Side-chain swaps in a minibinder against SecB

The target was the preprotein translocase subunit SecB from Micrococcales, possibly a single domain of it. The site was a largely hydrophobic surface where strands, including one near the N-terminus, met a helical stretch, with a few charged residues among them.

Target sequence: MLPVVELTEIKVYEITGRRIDDPDAAVEPEQSLDVQARGSENWFETRVKLSVDTSEAQLLADVGAVFTFSEPLKVPQVAAGEFVEKVGVMAVYPFLREHIFTTAGRLGVAPPVLGLLRAGTFTIASDQQDSDR

Starting binder, 66 residues in three helices: MAEAVRYALEEIRKGNPAAALLFALGMAVVRHGMRMAESEEEREEYRRLGRQLEEAYRAYMERLNN

The two are predicted to dock like this:
């Protein structure tokens, strides 16, 4: 009872950056990761938006991974959604990091140190967890 | 992309009850990675991860049948 699943698309929805020239007017430094899931019985998208505000810049990358299924999933939707969401986040996170790093470079600001997600709550894992724990 | 496969692999090895779904998702990422690989070394890494997923899922299924 194994559906065939394909990762069919990586969509880039937005990449933006804006330099902050007045440190006193800068927003509070913060990083946030918003994960959205949507789909139907035969496809699912995990969309991840990484927002990074520093004293020097406001940076954003918004990317989705689309999975398609050969047949409707037969596991409980909550469990299925959770696992597609987690796998999808791991699939897109390197793209998010690269986009944020590259955008910071184009603005001439220091690339931000990406921290742990606490998002309601999970830590993004890389090959060996680049951020400090 | 390989990190997503390693996540699925780790969870299957731990005996996650959703192992069938994790296997299907991990193999989807493996197939995508092999298709998009820019070098034979990268393609071989995904092929190796695919074999590891298959082995881990087979072991998971053997434990269920005992």
């Amino acid at each position: 009872m194994l559906p065939v699943v394909e990762l069919t698309e990586i969509k880039v929805y937005e990449i933006t950056g804006r330099r902050i020239d007045d440190p006193d007017a800068a927003v509070e430094p913060e990083q946030s990761l918003d994960v959205q899931a949507r789909g139907s019985e035969n496809w699912f998208e995990t969309r991840v938006k990484l927002s990074v505000d520093t004293s020097e810049a406001q940076l954003l990358a918004d990317v989705g991974a689309v999975f398609t299924f050969s047949e409707p999933l037969k596991v409980p939707q909550v469990a299925a959604g959770e696992f597609v969401e987690k796998v999808g986040v791991m699939a897109v996170y390197p793209f998010l990091r690269e986009h944020i790093f590259t955008t910071a470079g184009r603005l001439g600001v220091a690339p931000p140190v990406l921290g742990l997600l606490r998002a309601g709550t999970f830590t993004i894992a890389s090959d060996q967890q680049d951020s400090d724990r | 992309m390989a990190e997503a496969v390693r996540y699925a692999l780790e969870e299957i090895r731990k005996g996650n009850p959703a192992a069938a779904l994790l296997f299907a998702l991990g193999m989807a990422v493996v197939r995508h990675g092999m298709r998009m690989a820019e070098s034979e070394e990268e393609r071989e890494e995904y092929r190796r991860l695919g074999r590891q997923l298959e082995e881990a899922y087979r072991a998971y299924m053997e434990r269920l049948n005992n």

All structures and outcomes here came from computation, and none from an assay. Each round made one or two swaps in the incumbent, the best binder so far.

Round 1. Note on Leu21Phe/His32Ile: predicted binding went down. In the binder's second helix, Leu21 had rested against target Ala80 and Phe83, and His32 had hydrogen-bonded to the backbone of target Leu7. Isoleucine cannot make that bond, a possible cost, but the variant could not be placed reliably and neither swap could be singled out.

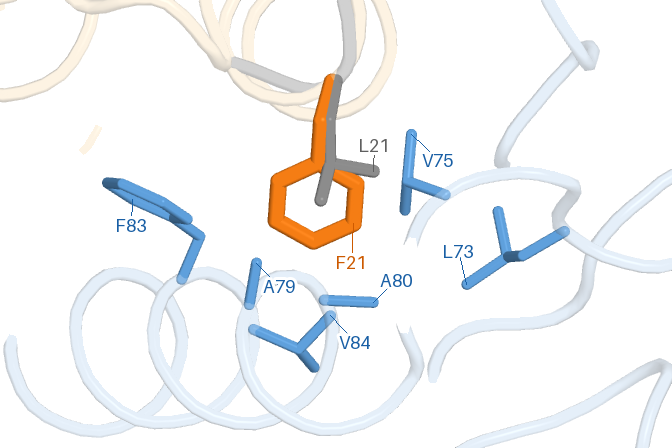
Leu21Phe overlaid on the earlier pose near target Ala80 and Phe83, with the old side chain gray, the new one orange and target residues blue. Each close-up shows one of several predicted models, with close polar atoms joined by dashes; some don't hold up in repeat predictions, and the text doesn't count them.

Round 2. Asn16Tyr/Tyr57Leu was expected to weaken binding. Asn16, in a binder loop, had touched target Phe83, while Tyr57 in the third helix had met target Leu2. Without a trustworthy pose, it was unclear whether the bulkier loop residue or the lost ring mattered.

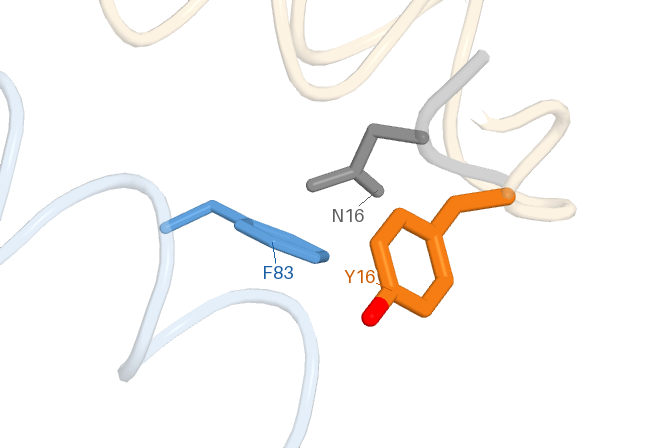
Asn16Tyr beside target Phe83.

Round 3. Tyr57His appeared to have no real effect on modelled binding. Histidine lay against target Leu2 as tyrosine had, suggesting that either ring served there. The starting design remained the incumbent.

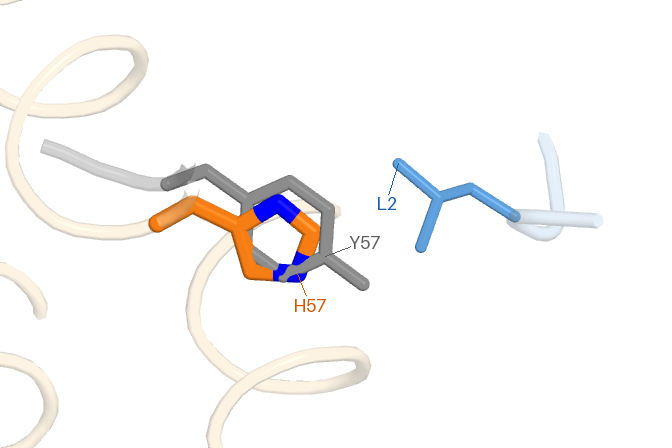
Tyr57His beside target Leu2.

Round 4. The Met1Ser/Ala4Gln variant's affinity was estimated to be far lower than the incumbent's. Binder Met1 had contacted target Ala91, and Ala4 in the first helix had sat against target Met90 and Ala91. Polar side chains may have suited this nonpolar patch poorly, though no dependable pose emerged to show it.

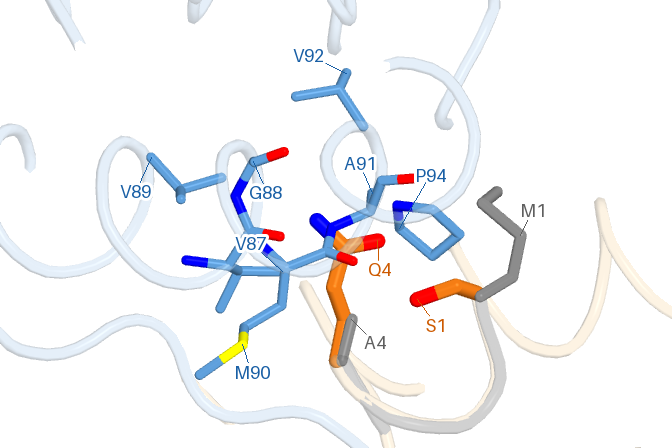
Met1Ser/Ala4Gln overlaid on the earlier pose near target Val87, Met90, Ala91 and Pro94.

Round 5. Under His32Tyr, predicted binding was better. The binder gave up this position's hydrogen bond to the target Leu7 backbone, but tyrosine still leaned on Leu7 and also reached target Ile10. The wider nonpolar contact probably outweighed the lost bond. This variant became the incumbent.

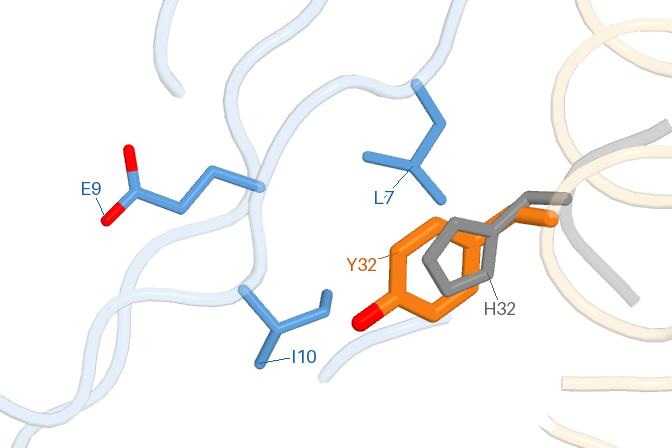
His32Tyr with target Leu7, Glu9 and Ile10.

Round 6. Note on Leu21Phe/Arg31Gln: computed binding went down sharply. Binder Phe21 left target Phe83 but added target Phe69, Val75 and Val84. Further along the second helix, Arg31 had formed a salt bridge with target Glu6 and a hydrogen bond to the target Val5 backbone. The shorter, neutral glutamine only grazed Val5, making those lost polar links the likelier cause.

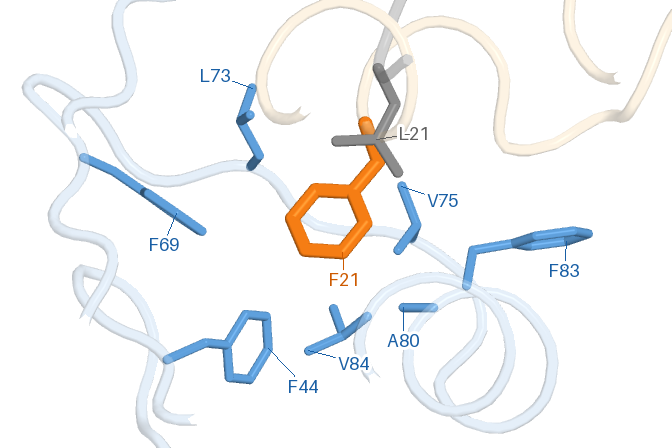
Leu21Phe among target Phe69, Leu73, Val75, Ala80 and Val84.

Round 7. Ala20Leu/Arg35Gln, both in the second helix, was expected to weaken binding greatly. Binder Leu20 kept alanine's contact with target Leu2 and added target Pro3. Binder Gln35 lost arginine's hydrogen bond to the target Leu7 backbone and found no lasting partner. That loss was a plausible cause, though added bulk at position 20 could not be excluded.

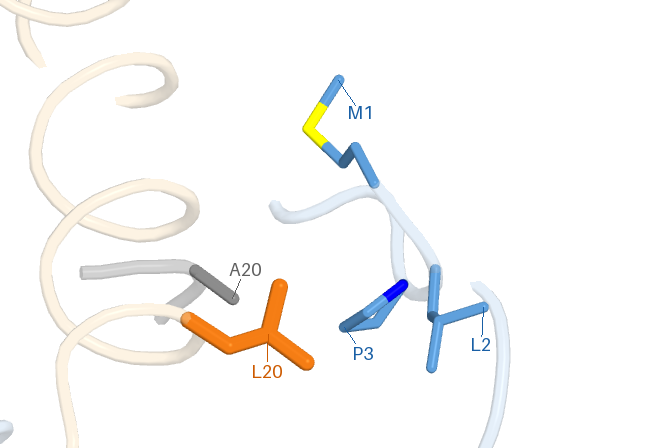
Ala20Leu beside target Met1, Leu2 and Pro3.

Round 8. Ala18Tyr/Leu21Phe appeared to improve modelled binding. In the binder's loop, Ala18 had touched only target Phe83, whereas tyrosine also covered target Val75, Pro76 and Ala79. Binder Phe21 kept target Ala80 and Phe83 and traded Leu73 for Phe69, Val75 and Val84. Together the rings seemed to fill this hydrophobic surface better, and both were carried forward. Phe21 had also featured in two setbacks, so its value could not be read from any one pairing.

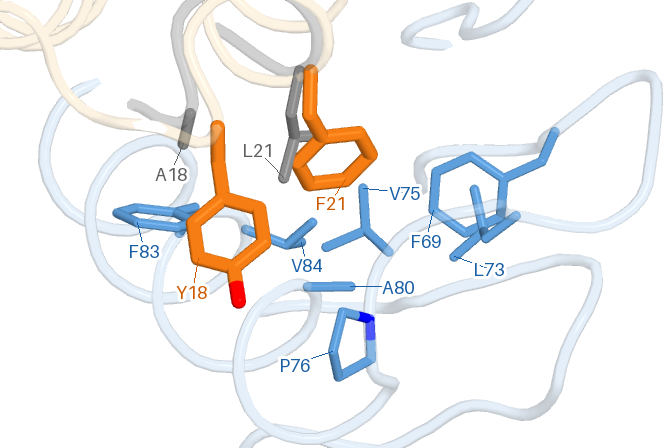
Ala18Tyr/Leu21Phe with target Phe69, Val75, Pro76 and Phe83.

Round 9. The affinity of Leu25Lys/Tyr32Trp was estimated to be far below the incumbent's. Binder Leu25, in the second helix, had nestled among target Phe67, Phe83, Val84 and Val87, where burying a charge would probably be costly. Tryptophan might also have been too large beside target Leu7 and Ile10. The pose was too uncertain to check either idea.

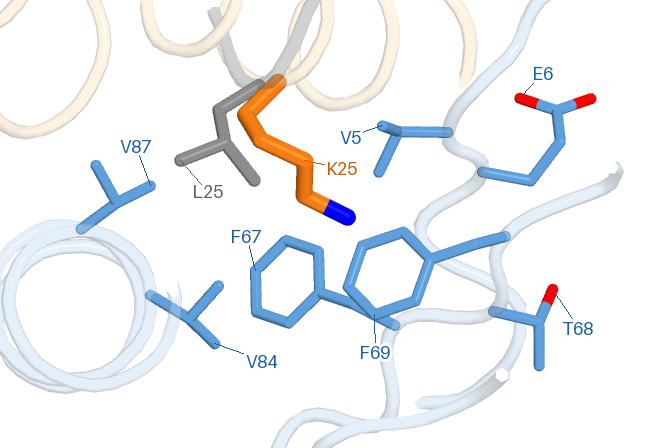
Leu25Lys overlaid on the earlier pose near target Phe67, Phe69, Val84 and Val87.

Round 10. Under Tyr18His/Ala24Ile, predicted binding was much worse. Binder His18 retained target Ala79 and Phe83 but lost Val75 and Pro76. In the second helix, Ile24 added target Leu2 and Pro3 to the existing Val5 contact. Reduced coverage by the smaller ring, crowding by isoleucine, or both may have been responsible.

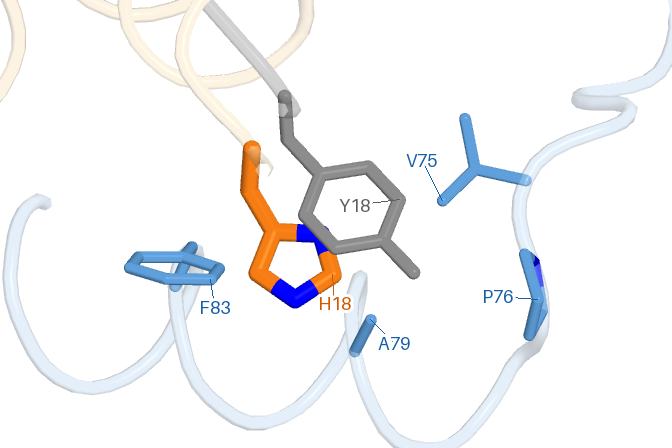
Tyr18His with target Val75, Pro76, Ala79 and Phe83.

Round 11. Note on Tyr18Met/Phe21His: computed binding went down. Binder Met18 lost target Pro76 and Ala79, and the more polar His21 reached only target Leu73 and Val75. Binder Leu25 also came away from target Phe83 and Val87. Despite some gains elsewhere, the hydrophobic patch seemed less well filled.

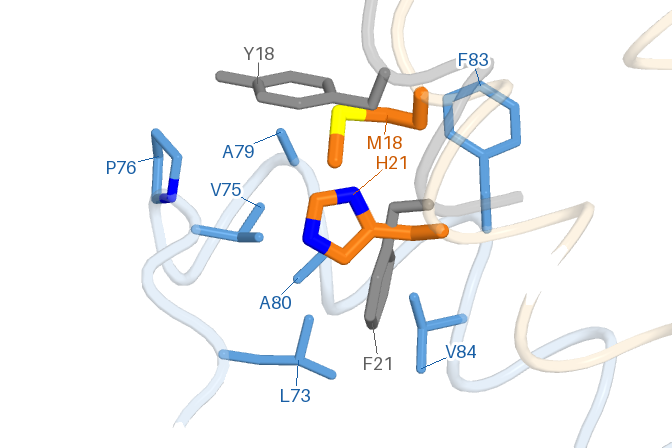
Tyr18Met/Phe21His near target Leu73, Val75, Pro76 and Phe83.

Round 12. Leu22Ile/Leu25Phe was expected to improve binding. In the second helix, Ile22 lost target Phe83 and merely brushed Val87. Binder Phe25 kept target Phe67 and Phe83 while exchanging Val84 and Val87 for Val5, Phe44 and Phe69. Joining this aromatic cluster was a plausible benefit, but the swaps were not separated and the whole binder shifted. Its Met1 gained target Leu7, its Ala8 gained target Val87, and its Tyr7 left target Lys86 and Val87. The variant became the incumbent.

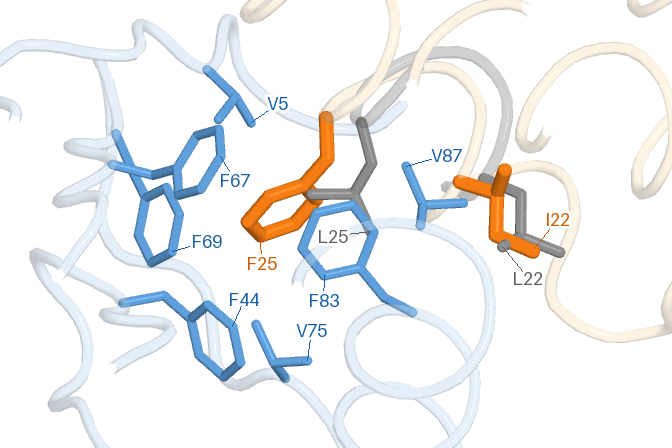
Leu22Ile/Leu25Phe among target Phe44, Phe67, Phe69, Phe83 and Val87.

Round 13. Arg48Glu appeared to leave modelled binding about the same. Neither side chain at this third-helix position made lasting contact with the target, which probably explained why reversing the charge mattered little. Arg48 was retained.

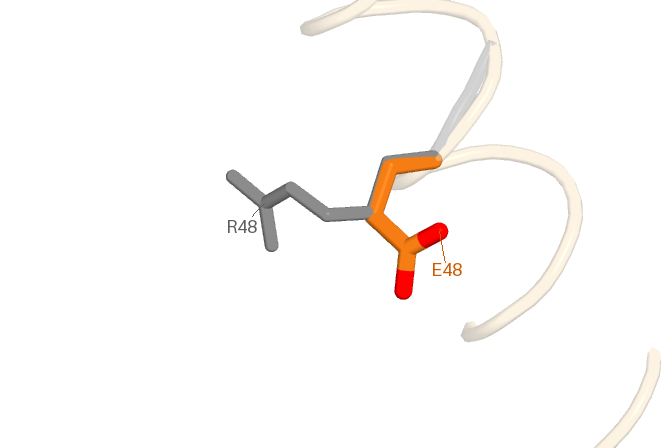
Arg48Glu, with no target residue near enough to draw.

Round 14. The Glu11Asp variant's affinity was estimated to be lower than the incumbent's. In the binder's first helix, both acids formed a salt bridge with target Lys86 and sat near the like charge of target Glu82. Aspartate is one carbon shorter, but the contacts did not explain the decline.

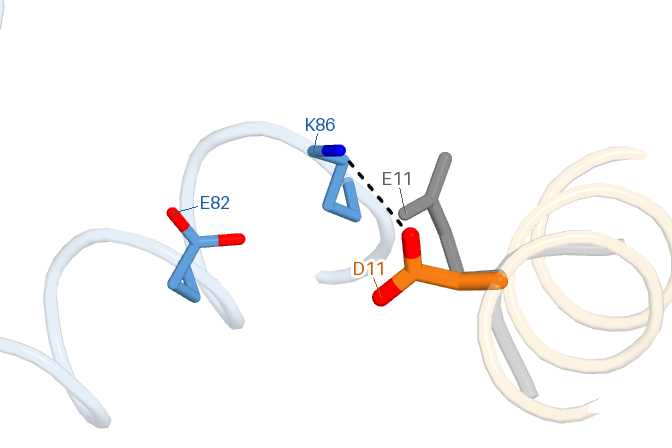
Glu11Asp with target Glu82 and Lys86.

Round 15. Under Val5Ile/Val29Ile, predicted binding was better. Binder position 5, in the first helix, had no persistent target contact either way, and position 29, in the second, touched target Phe67 before and after. The extra carbons may have tightened packing, although the unchanged contacts offered no explanation. Both swaps were kept.

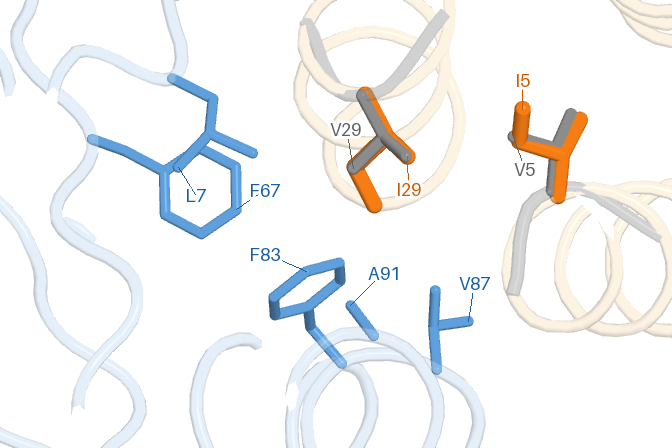
Binder Val5Ile/Val29Ile with target Leu7, Phe67, Phe83, Val87 and Ala91.

Round 16. Note on Asn16Ser/Ala28Ile: computed binding fell steeply. Binder Asn16 had by then been hydrogen-bonded to target Glu82, and Ala28 in the second helix had fitted against target Val5, Glu6 and Phe67. Serine may have been too short, or isoleucine too bulky, but the variant had no reliable placement. The incumbent stood.

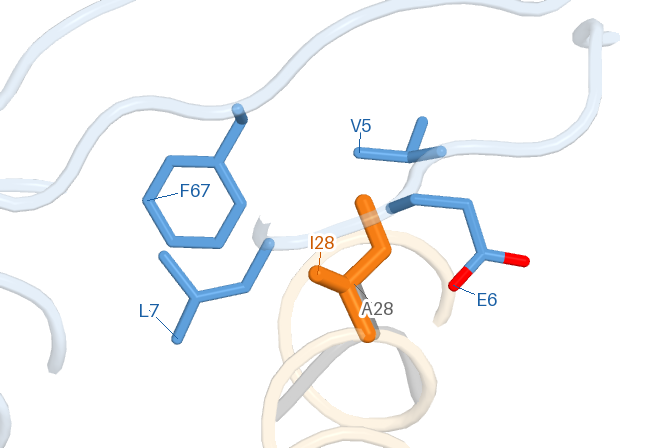
Ala28Ile overlaid on the earlier pose near target Val5, Glu6, Leu7 and Phe67.

The best design was the round 15 variant, carrying Val5Ile/Ala18Tyr/Leu21Phe/Leu22Ile/Leu25Phe/Val29Ile/His32Tyr. It was predicted to bind far better than the start, with a confidently modelled interface.

Final sequence: MAEAIRYALEEIRKGNPYAAFIFAFGMAIVRYGMRMAESEEEREEYRRLGRQLEEAYRAYMERLNN

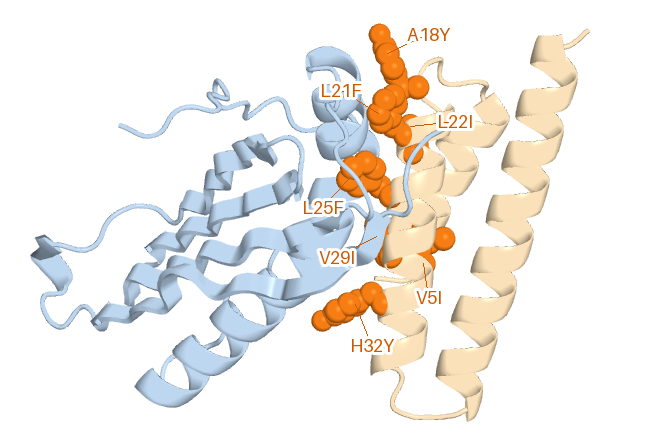
The final complex, with the target pale blue, the binder pale orange and side chains that differ from the start as orange spheres.

Overall, the predictions favored aromatic binder residues along the hydrophobic site. In the final pose, Tyr18 lay on target Val78, Ala79 and Glu82, and Phe21 on target Leu2, Val75, Pro76 and Ala79. Phe25 sat in the target's phenylalanine cluster, Ile29 against target Phe67, and Tyr32 against target Leu7 and Ile10. Of these, only Tyr32 was shown to help on its own.

They also favored keeping long charged side chains on the binder: Arg31 and Arg35 for target Glu6 and the neighboring strand backbone, and glutamate over aspartate at position 11 for target Lys86. Binder positions 48 and 57 each tolerated a lone swap. On the less certain evidence of paired swaps, the changes to avoid were polar residues at binder positions 1, 4 and 21, a charge at 25, smaller replacements for Tyr18, glutamine in place of either interface arginine, and added bulk at Ala20, Ala24 or Ala28.